Q: What surface does the binder cover on this target, a cupin domain-containing protein from an uncultured Microbacterium?

The target sequence: MRDDAPIAVTQARDRSLDLVPVVDEQIVRGQPRTGFTPVTTALGVEIGVWEMTSGAMTDVETDEVFVVVEGEGTVSVLVDGRPTESFPLAPGVVCRLTAGTTALWEIPHRLRKVYVTAAPPSP

The starting binder, an 85-residue minibinder: MTKMEYAYEFYKLVLKARKELKEEKGLEIVFSDQFLRGIYYLLGMVEDPSKYKAVAKKMIQLYKDGKAKTPKEGLDLMFEYLKNQ

A: It covers strands around the target's F36, a stretch from D18 to Q26, an acidic region near D59 and the proline-rich tail. All structures and binding outcomes here come from computation, and none is measured.

Q: What do Y to F at position 8 and F to R at position 31 of the binder do?

A: They are predicted to be harmful. The binder's F8 and R31 add contact with target V23, E25 and Q26, but its salt bridges to E25 and E64 disappear, perhaps outweighing that gain.

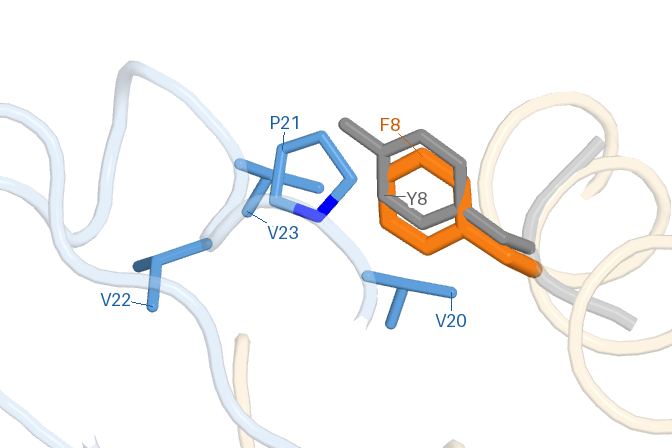
Y to F at position 8 beside target V20 to V23, with the old side chain gray, the new one orange and target residues blue. Dashes in these pictures mark polar contacts in a single prediction; some don't hold up in repeat predictions, and the text doesn't count them.

Q: And M to D at position 4, Q to N at 34 and K to D at 51?

A: Predicted binding is greatly reduced. Binder M4 lies against target D18, V20 and F36, whereas D4 leaves the hydrophobic pair and likely repels D18. N34 still meets target T62, and position 51 stays off the interface.

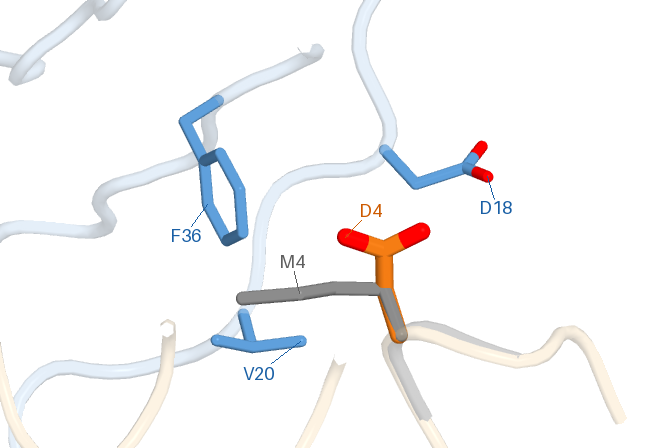
M to D at position 4, with target D18, V20 and F36.

Q: What about M to F at position 45 with K to R at 83?

A: This variant is predicted to bind better and becomes the parent. Binder M45 reaches only target P123, while F45 spans P121 to P123, plausibly because aromatic rings suit prolines. Binder R83 adds a hydrogen bond to the target's S122 backbone, so either mutation could contribute.

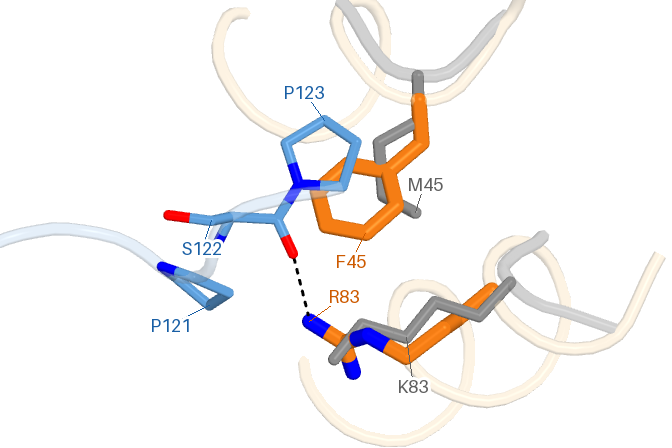
M to F at position 45 and K to R at 83, with target P121 to P123.

Q: F to T at position 31 and G to M at 44?

A: The variant is predicted to bind worse. Binder T31 hydrogen-bonds to target E25 and Q26, which F31 only grazes, but M44 finds no lasting partner. Lost contacts with target E64 and P121 may explain the decline.

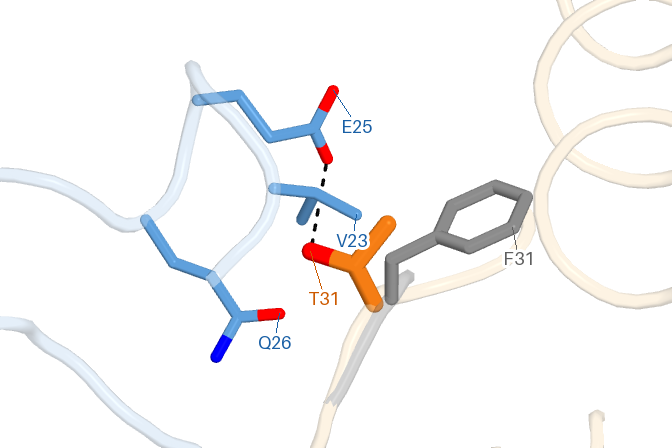
F to T at position 31, with target V23, E25 and Q26.

Q: Y to F at position 8 with Y to H at 41?

A: Predicted binding is essentially unchanged, so the parent stays. Binder F8 keeps its contacts with target V20, P21 and V23, suggesting the hydroxyl's bond to the P21 backbone is dispensable. Binder H41 trades target F36 for P38 and retains the hydrogen bond to E46.

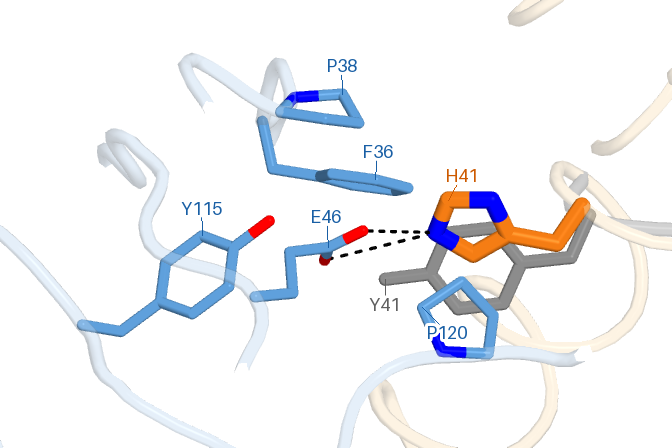
Y to H at position 41, with target F36, P38, E46 and P120.

Q: D to R at position 33, Y to W at 40 and R to Q at 83?

A: These are predicted to be harmless, but are not kept. Binder R33 replaces a like-charge pairing with a salt bridge to target D59, and W40 still covers F36 and P38. Lost bonds to target S122, D18, P21 and E64 may cancel any gain.

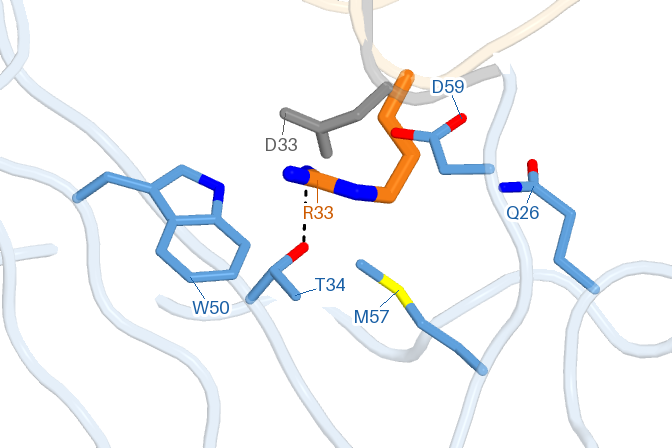
D to R at position 33, with target T34, W50, M57 and D59.

Q: T to H at position 2, Y to I at 8 and F to M at 45?

A: The variant is predicted to bind far worse. Binder H2 lets go of target D18, I8 loses P21 and V23, and M45 only brushes P123. Aliphatic side chains seem poor substitutes for rings against these prolines.

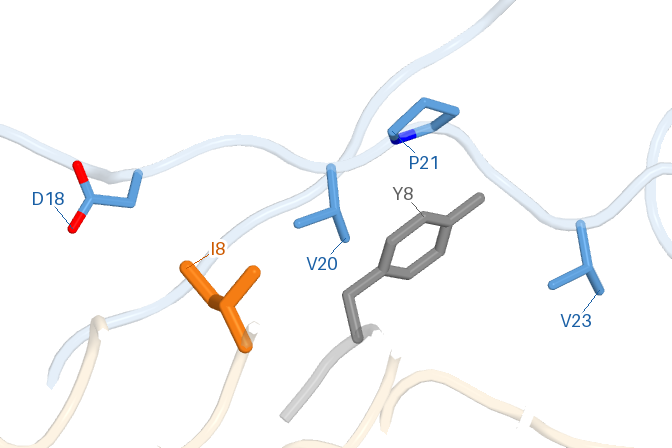
Y to I at position 8, with target D18, V20, P21 and V23.

Q: V to A at position 30, Q to R at 34 and F to Y at 45?

A: Predicted binding is reduced. The binder's smaller A30 loses target V60, and R34 drops the hydrogen bond to T62. Binder Y45 bonds to the tail's backbone but gives up nonpolar contact with target P121.

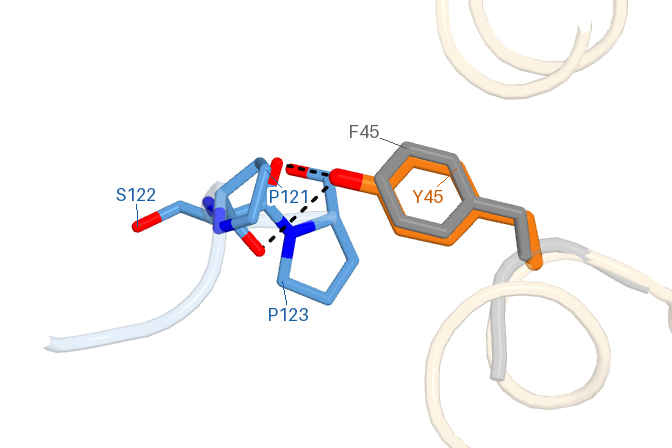
F to Y at position 45, with target P121 to P123.

Q: M to K at position 4 and F to D at 79?

A: They are predicted to be very harmful. In the parent, M4 meets target D18 and F36, and F79 meets P121. Charges probably suit these greasy sites poorly, but the variant's placement is too uncertain to read contacts from.

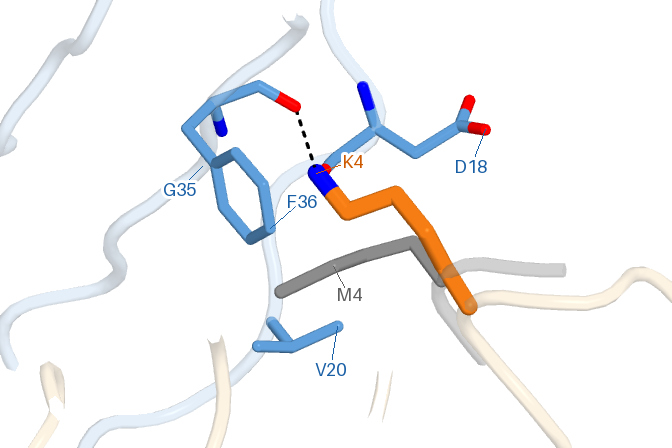
M to K at position 4, with target D18, V20 and F36.

Q: Y to I at position 11, F to N at 31 and F to L at 79?

A: Predicted binding is sharply reduced. Binder I11 lacks tyrosine's hydrogen bond to target Q26 and nearly loses V23, a plausible cause. Binder N31 sits loosely by target D59 and V60, while L79 keeps P121.

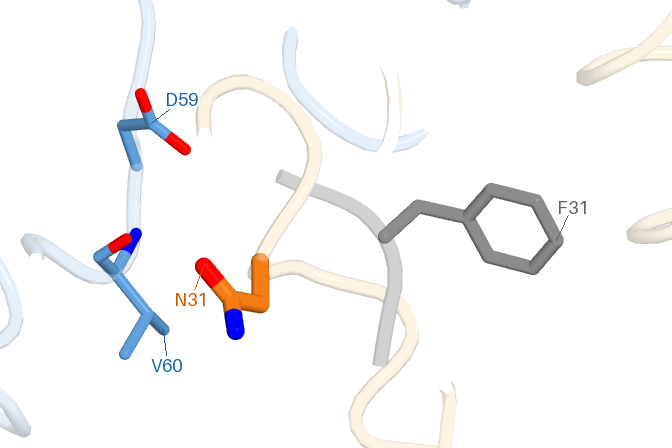
F to N at position 31, with target D59 and V60 and the old binder overlaid on the new pose.

Q: R to W at position 37 and F to I at 45?

A: This pair is predicted to be harmful. Binder W37 adds target W50 to its neighbours F36 and Y115, but cannot form arginine's salt bridge with E64. Binder I45 holds only P123 of the target's tail.

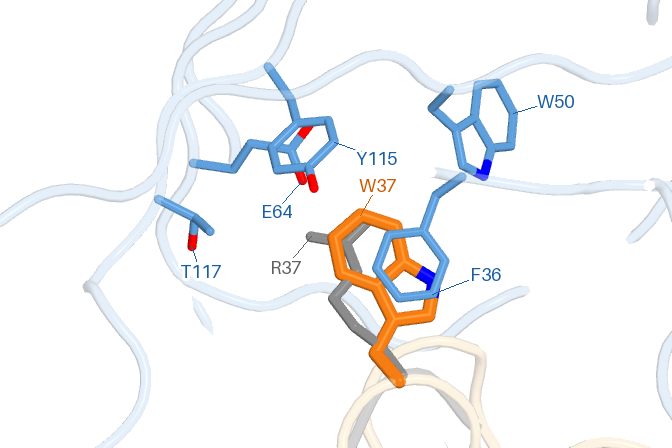
R to W at position 37, with target F36, W50, E64 and Y115.

Q: R to Q at position 18 and F to M at 45?

A: The variant is predicted to bind worse. Neutral Q18 loses the binder's salt bridge to target E25, though binder K19 takes it over. M45 retreats to target P123 alone, again suggesting that the ring matters.

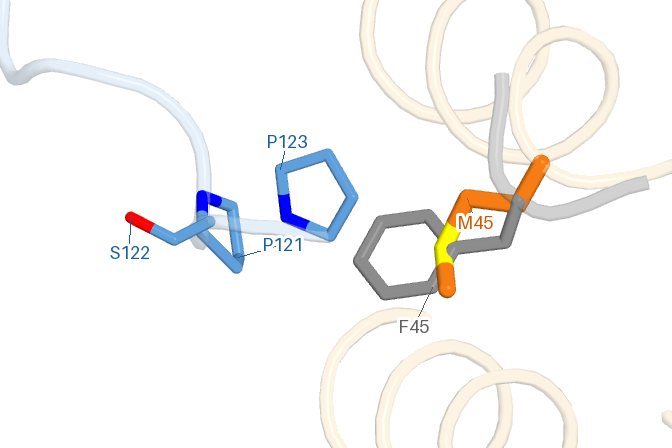
F to M at position 45, with target P121 to P123.

Q: And those two mutations plus Y to F at position 63?

A: Predicted binding is again reduced relative to the parent. The same contacts are lost, and binder position 63 has no persistent target partner as either residue.

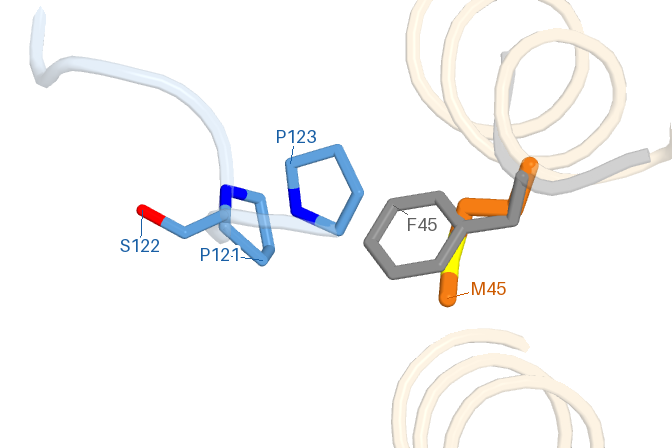
F to M at position 45 in this variant, with target P121 to P123.

Q: L to R at position 15, L to F at 36 and F to Y at 45?

A: Together they are predicted to be harmful. Binder R15 gains salt bridges to target D24 and E25, and the binder's new F36 meets the target's V20 and F36. Binder Y45 rests against only P123 while bonding to the P121 backbone, and this thinner coverage may offset the gains.

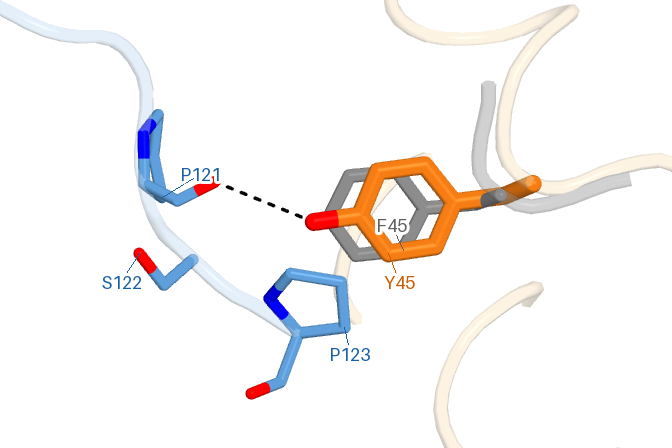
F to Y at position 45 in this variant, with target P121 to P123.

Q: D to S at position 33 and R to Q at 37?

A: Predicted binding is about unchanged, and the parent stands. Binder S33 hydrogen-bonds to target D59 without aspartate's like charge, while Q37 gives up E64 and Y115 and bonds to E46. Gains and losses may balance.

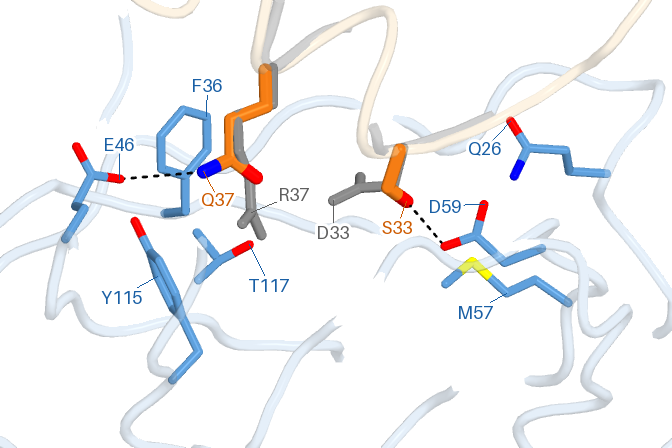
D to S at position 33 and R to Q at 37, with target F36, E46, D59 and Y115.

Q: Y to E at position 8 and Q to F at 34?

A: This variant is predicted to bind much worse. Binder E8 puts a charge by a hydrophobic patch and keeps only target V20, losing P21 and V23. Binder F34 cannot hydrogen-bond to target T62.

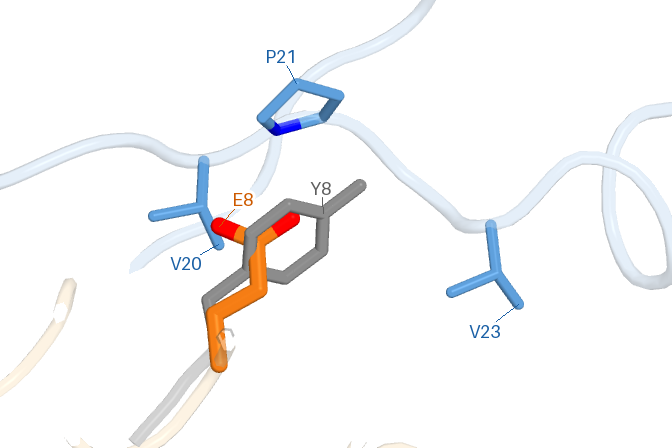
Y to E at position 8, with target V20, P21 and V23.

Q: L to Y at position 15, D to Q at 33 and Y to N at 41?

A: These are predicted to be helpful, and the variant becomes the parent. Binder Y15 keeps target V23 and adds a hydrogen bond to the E25 backbone. Q33 retains its hydrogen bonds, sheds the like charge by target D59 and lies along T34, W50 and M57. Binder N41 keeps only P120, so the gain plausibly comes from the other two, though neither is tested alone.

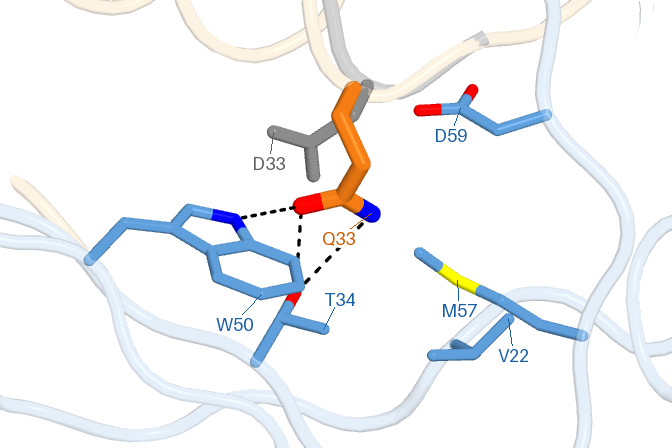
D to Q at position 33, with target T34, W50, M57 and D59.

Q: Y to K at position 11, V to L at 30 and Q to K at 33?

A: Predicted binding is greatly reduced. Binder K11 keeps target Q26 but loses V23, and L30 loses V60. Binder K33 forms salt bridges with target D59 and E61, yet abandons T34, W50 and M57 and approaches the positive K113.

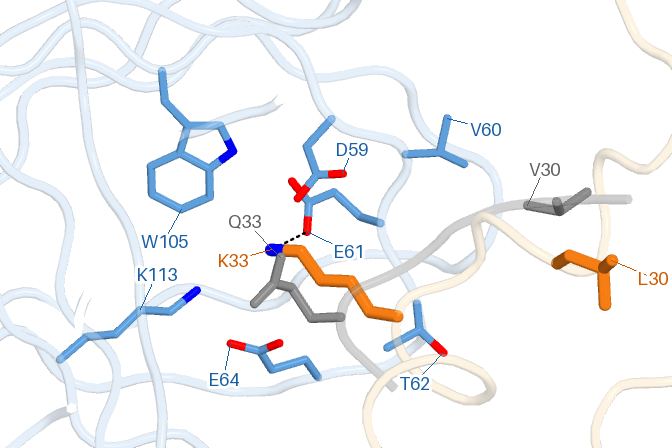
Q to K at position 33 and V to L at 30, with target D59, V60, E61 and K113 and the old binder overlaid on the new pose.

Q: Which design comes out best?

A: The one carrying Y15, Q33, N41, F45 and R83. It is predicted to bind far better than the start, with a confidently modelled interface.

Its sequence: MTKMEYAYEFYKLVYKARKELKEEKGLEIVFSQQFLRGIYNLLGFVEDPSKYKAVAKKMIQLYKDGKAKTPKEGLDLMFEYLRNQ

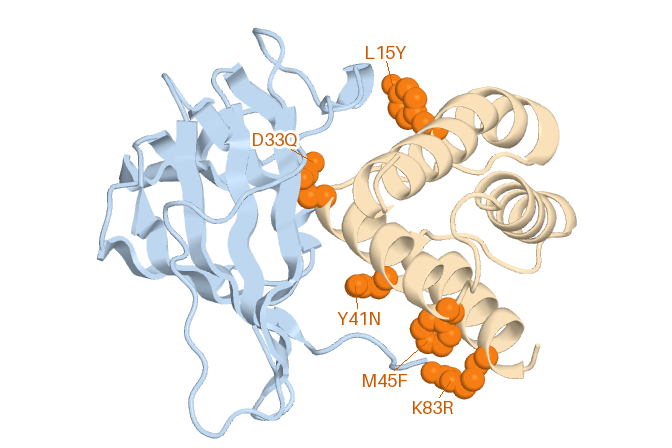
The final complex, with the target pale blue, the binder pale orange and side chains that differ from the start as orange spheres.

Q: What does this target want from a binder?

A: The predictions favor hydrophobic coverage edged with hydrogen bonds, though every variant combines mutations, so individual roles are inferred. On the binder's first helix, that means M4 by target F36, an aromatic ring at 8 over V20 and P21, and tyrosines at 11 and 15 along V23, bonding to Q26 and E25. Binder R18 pairs with target E25.

In the middle, they favor binder V30 by target V60, Q33 along T34 and W50, Q34 at T62, R37 by Y115 and E64, and an aromatic at 40 over F36 and P38. Position 41 tolerates smaller polar residues. The target's proline tail suits binder F45 and F79.

They disfavor charges at binder positions 4, 8, 11 and 79, replacing F45, and trading nonpolar contact for extra salt bridges.